The target is a response regulator transcription factor from the Terrabacteria group.

Target sequence: MGARILLVEDDPLIVESLTELLVCEGYSVATASTQRDAIERALGDGACRLVLLDISLADGNGFAVCSAVKAERPEVPVIFLTASDDEFNTVTGLTMGADDYVAKPFRPRELLARIAAALRRAQPERRALRLGPLAI

Starting minibinder: SREEMIRIAKELAEELKRLLKEKEGKISKSLRMAAEGSVEAFENNAHKMSEEQLIKWIELGIFLIEKMRQQ

In silico complex, binder last:
């Protein structure tokens, strides 16, 4: 099964086009259009492997979503979808633990490459290499 | 100390909220979103933040306050 991506976006045209792109690439896509729903889905479903997150939501604030996700599941990468590249969004997003940004309108191959890179960096440690706590 | 950092961060969060109200209509959407999101993140997650995270948040809070005061 492909990695499960949560897409947090309230523009239905963007949701449709991104869902189609991601599903065609082999990802499993869940969607949320509000801050509350996004947090509930990101934290309530342990299968979520990455969050694509619009900063500006009609019902919420993307920085608050990112912070909530990182507080509970810091291993899950968060990539912001942003209409503008400015200092305030960049500094704030980095402080909240964001992993990357993608400008809108996005280029499909760039978006897919950034998703793949974030998922590679987030790969869980291999359990055999840990050897465990030595079973004393 | 973590307790002192939380106290400082609370004061910064209150100042951010005061400036958001005082400067309504005078600050960009981007600055407003950053300040509002930062306050909400702190108020919701302060109990889970490490000292390192609190220091970073305090630095952000100071930065945003300075920018809002320049408006």

All structures and binding effects here are computed, and only experiments could confirm them.

Evaluate L31K/K48E/L60F against the starting design, the first parent: better binder, worse binder, or equivalent?

Prediction: Much worse, with no reliable pose. In the parent, Leu31 (helix 2) rests on target Phe88, Lys48 (helix 2) forms a salt bridge with target Glu72, and Leu60 (helix 3) meets target Val91, Thr92 and Thr95. Added charge, reversed charge and extra bulk could each interfere.

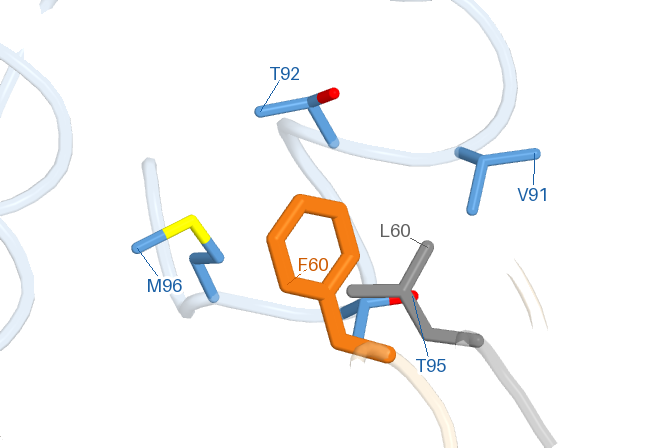
L60F with target Val91, Thr92, Thr95 and Met96; close-ups show old side chains gray, new ones orange and target residues blue. The close-ups each come from a single predicted structure, whose polar contacts are dashed; only those that persist from model to model count as bonds in the text.

Is E40N/W57S/F63Q an improvement over the parent?

Prediction: No, a big step backward, without a credible complex. The shorter Asn40 may not reach target Gln35, which Glu40 hydrogen-bonds. On helix 3, Gln63 gives up a ring lying against target Glu87, Phe88 and Val91, while the replaced Trp57 only grazes the target.

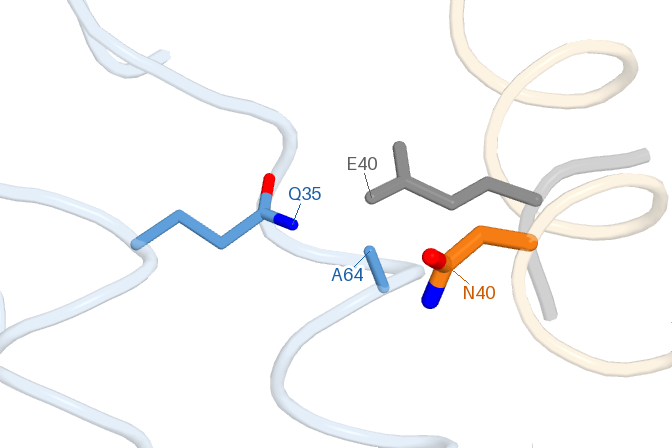
E40N with target Gln35 and Ala64.

Say whether S30D/Q53H raises binding.

Prediction: It doesn't; it lowers it. On helix 2, Ser30 hydrogen-bonds to target Asp86, whereas Asp30 puts a like charge beside it. Repulsion may outweigh Asp30's new contact with target Phe88 and a hydrogen bond from His53 to the target's Thr95 backbone.

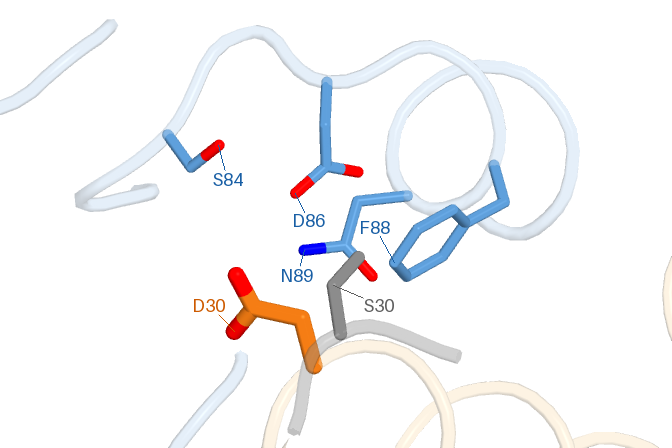
S30D with target Ser84, Asp86, Phe88 and Asn89.

Does G37F/A41G/L64A hurt or help binding?

Prediction: It hurts badly, leaving placement uncertain. Gly37 on helix 2 lies by target Asn61, Phe63 and Met96, where a ring may not fit. The other edits trim Ala41, which touches target Met96, and Leu64, which brushes target Phe88 and Thr92.

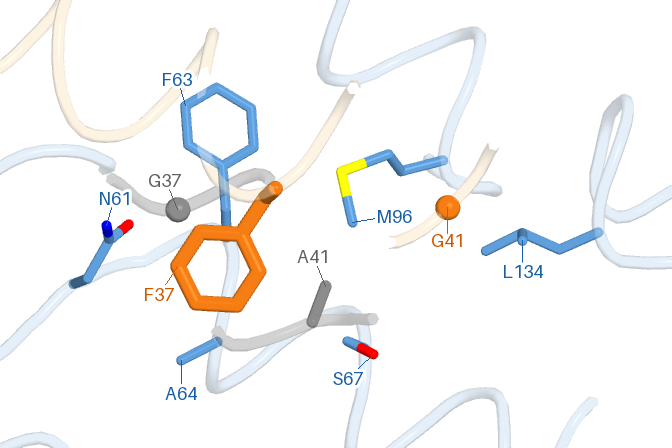
G37F/A41G with target Asn61, Phe63, Ala64, Ser67 and Met96.

Up, down or flat: how does S28V/K67Y affect binding?

Prediction: Sharply down, with no dependable pose. Loop residue Ser28 skims target Phe88, and Lys67 on helix 3 lies against it. A flexible lysine may fit that ring better than tyrosine does, though Val28 could share the blame.

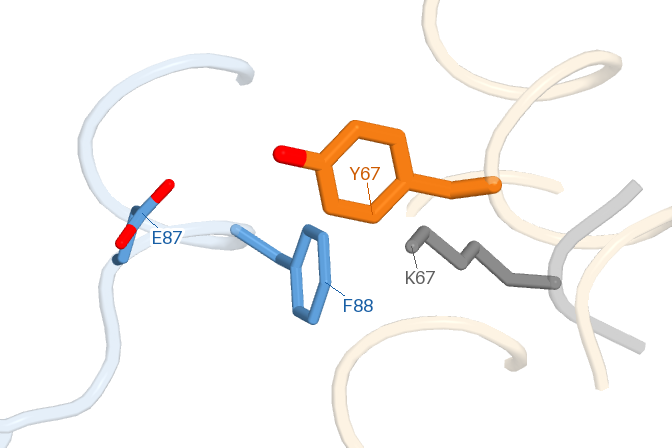
K67Y with target Glu87 and Phe88.

Gain, loss or no change from E36R/F63H?

Prediction: A large loss, and no convincing complex. Glu36 on helix 2 hardly reaches target Asn61, but its charge is reversed. His63 is smaller and more polar than phenylalanine, probably a poorer cover for target Phe88 and Val91.

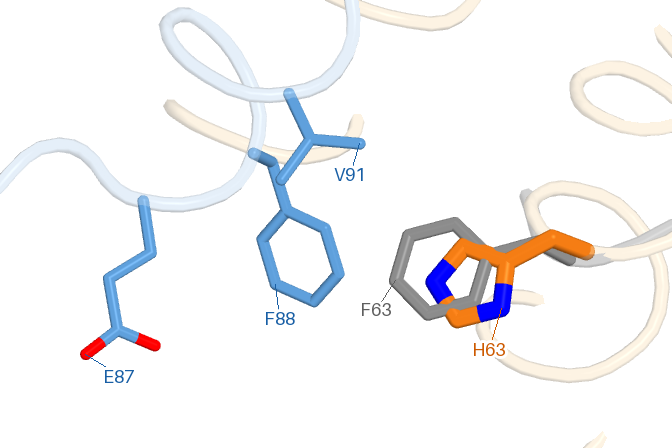
F63H with target Glu87, Phe88 and Val91.

Evaluate L31F/E36R/E40D: better, worse or equivalent?

Prediction: Much worse, with the pose unresolved. Asp40 keeps its charge but loses reach toward target Gln35, and the binder's Phe31 may crowd target Phe88. Arg36 also remains a suspect.

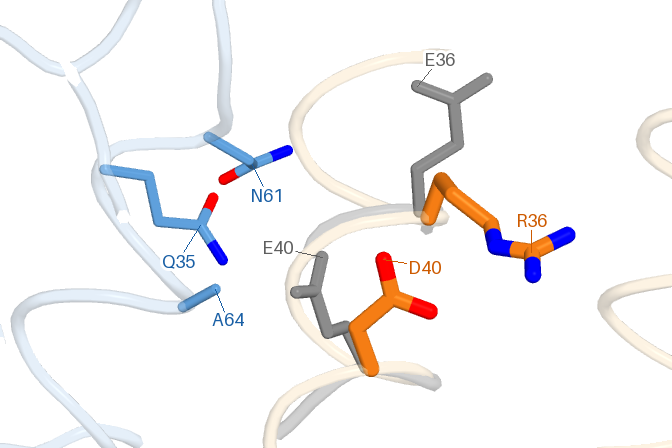
E40D/E36R, laid onto the parent's pose, with target Gln35, Asn61 and Ala64.

Does G37S/E40S/A41L improve on the parent?

Prediction: No, it falls far behind and has no trustworthy pose. Ser37 and Leu41 add bulk where helix 2 approaches target Met96, and Ser40 is probably too short to bond with target Gln35.

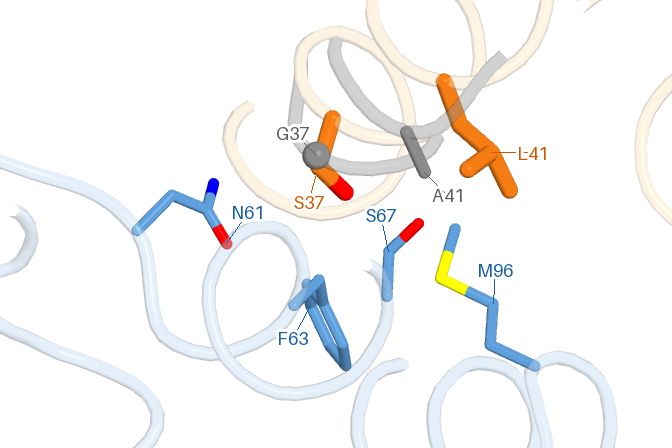
A41L/G37S with target Asn61, Phe63, Ser67 and Met96.

Say whether S30D/M49F/F63W raises binding.

Prediction: It does, and this becomes the parent. Trp63 keeps the contacts with target Glu87, Phe88 and Val91, plausibly covering them more fully. Phe49, in a loop, just reaches target Ser67. Asp30 still faces target Asp86, so the gain may come despite it.

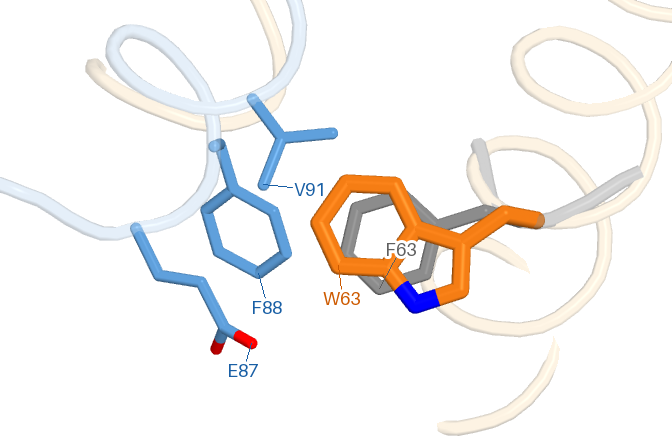
F63W with target Glu87, Phe88 and Val91.

Does L31Q/M33L/F49V hurt or help?

Prediction: It helps greatly, and all three edits carry forward. Gln31 stays against target Phe88. Leu33 on helix 2 trades methionine's contact with target Ile55 for Ser56 and restores a backbone hydrogen bond to target Asn61. Val49 settles on target Ala71, and Asp30 gains a hydrogen bond to target Asn89. The binder seems better seated, though no single edit can be credited.

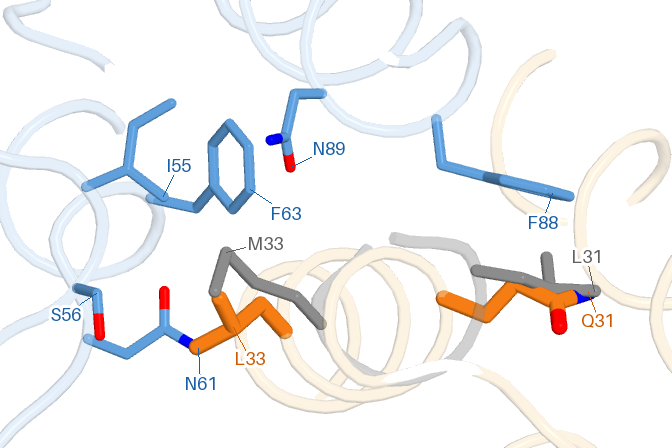
M33L/L31Q with target Ile55, Ser56, Asn61, Phe63, Phe88 and Asn89.

Up, down or flat for K48I/Q53E/W63P?

Prediction: Far down. Ile48 still touches target Ala71 but forfeits the salt bridge to Glu72. Pro63 loses tryptophan's contacts and may distort helix 3, where Leu60 slips off target Thr92 and Met96. Glu53, like Gln53, remains peripheral.

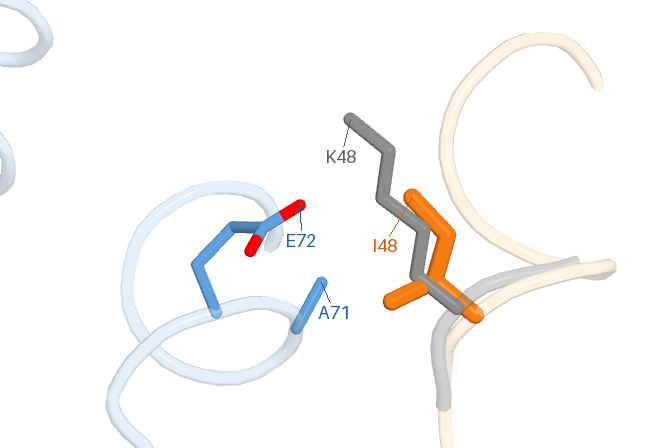
K48I with target Ala71 and Glu72.

Gain, loss or no change from S38L/L60V/K67F?

Prediction: A heavy loss. Leu38 on helix 2 gains contact with target Met96, but the shorter Val60 keeps only Thr95 of leucine's partners, target Thr92, Thr95 and Met96. Phe67 loses lysine's contact with target Phe88, so a ring does not guarantee stacking.

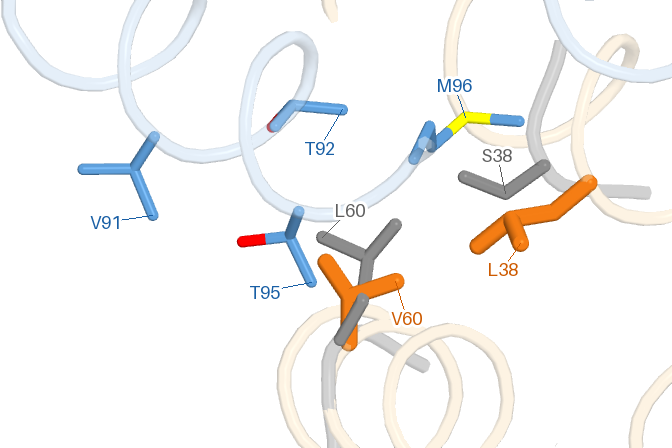
L60V/S38L with target Val91, Thr92, Thr95 and Met96.

Evaluate L33Q/A34S/W57Q: better, worse or equivalent?

Prediction: Worse. Gln33 adds a hydrogen bond to the target's Ile55 backbone, and Ser34 bonds to target Phe88's backbone, Asn89 and Thr92. Gln57 loosens tryptophan's hold on target Ser67 and Met96. The new bonds may not repay the cost of stripping water from polar groups.

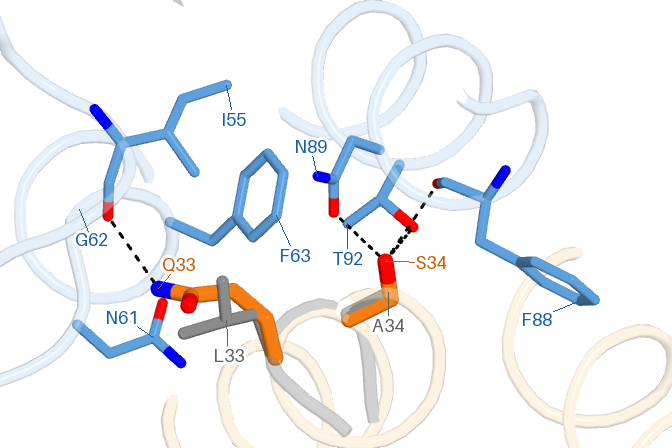
L33Q/A34S with target Ile55, Asn61, Phe63, Phe88, Asn89 and Thr92.

Is L33R/G37S an improvement?

Prediction: No, a major setback. Both new side chains touch target Phe63, but position 33 loses its backbone bond to target Asn61. Binder Asp30 and Asn45 also lose hydrogen bonds, to target Ser84 and Ser67, suggesting that added bulk displaces helix 2.

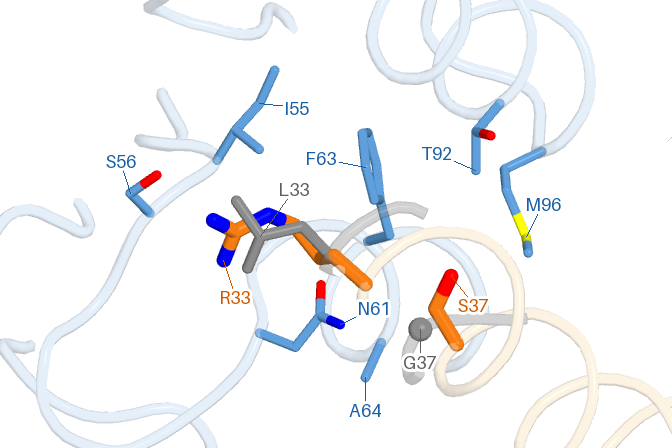
L33R/G37S with target Ile55, Ser56, Asn61, Phe63 and Ala64.

Say whether E40Q/W57F raises binding.

Prediction: It does, giving a new parent. Gln40 preserves glutamate's length, its hydrogen bond to target Gln35 and its contact with target Ala64, without the charge. Phe57 touches target Ser67 and Met96 more lightly than tryptophan, while Ala41 regains Met96 and Leu60 loses it. These contacts do not clearly explain the gain.

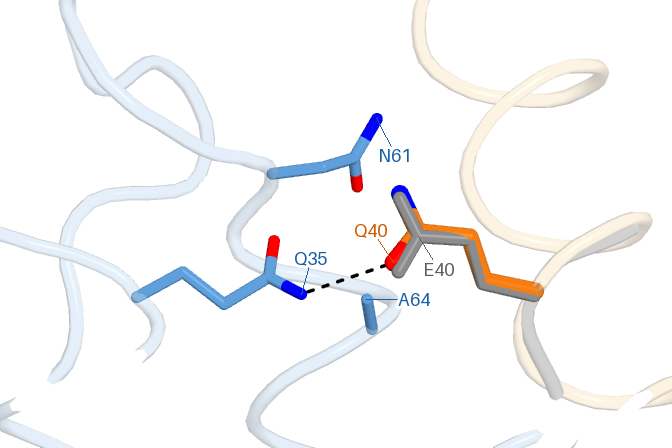
E40Q with target Gln35, Asn61 and Ala64.

Does Q31F/G37N/K56S hurt or help?

Prediction: It hurts severely, and no reliable pose emerges. A ring again replaces a flexible side chain beside target Phe88, and Asn37 probably crowds target Asn61 and Phe63. Lys56 on helix 3 has only a glancing contact with target Thr95 to lose.

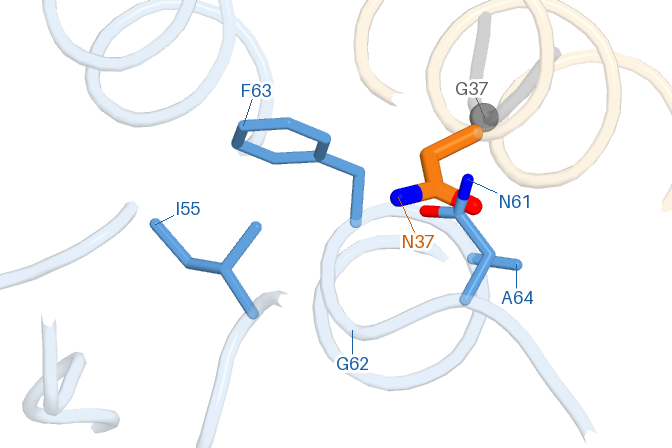
G37N, laid onto the parent's pose, with target Ile55, Asn61, Gly62, Phe63 and Ala64.

Up, down or flat for A41L/L60V/K67D?

Prediction: Steeply down, with placement uncertain. Leu41 may overfill the space by target Met96, while Val60 has less reach toward target Thr92. Asp67 replaces the long chain on target Phe88 with a short acid, possibly repelled by target Glu87.

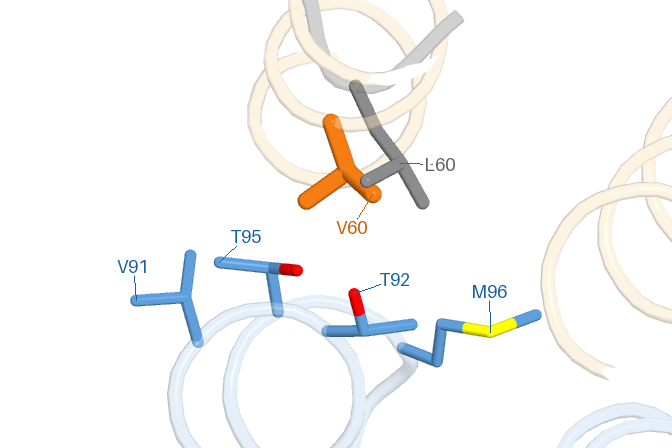
L60V with target Val91, Thr92, Thr95 and Met96.

The best design carries S30D/L31Q/M33L/E40Q/M49V/W57F/F63W. It has a confidently modelled interface and is predicted to bind far better than the start.

Final sequence: SREEMIRIAKELAEELKRLLKEKEGKISKDQRLAAEGSVQAFENNAHKVSEEQLIKFIELGIWLIEKMRQQ

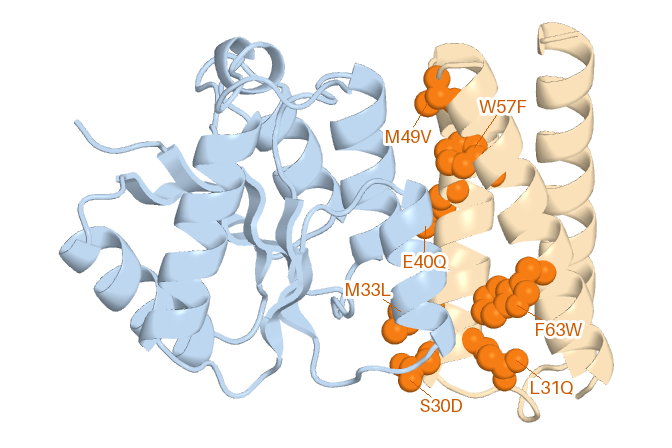
The final complex, with the target pale blue, the binder pale orange and side chains that differ from the start as orange spheres.

Because edits always come in groups, the preferences at individual positions are inferences. The predictions favor covering the target's patch around Phe88, Val91 and Thr92 with a large aromatic at binder position 63, leucines at 60 and 64, alanine at 34, and flexible Gln31 and Lys67. Along helix 2, they favor leucine at 33 with its backbone bonded to target Asn61, glycine at 37, and alanine at 41 against target Met96, with Val49 in the following loop resting on target Ala71.

The favored polar contacts pair binder Gln40 with target Gln35, Asn45 with target Ser67, and Lys48 with target Glu72. Asp30 appears tolerable beside target Asp86 when it can bond to Ser84 and Asn89.

The predictions argue against any side chain at binder position 37, shorter ones at 40, resizing 41 or 60, rings at 31 or 67, polar replacements at 33 or 57, smaller residues at 63, and removing the positive charge at 48.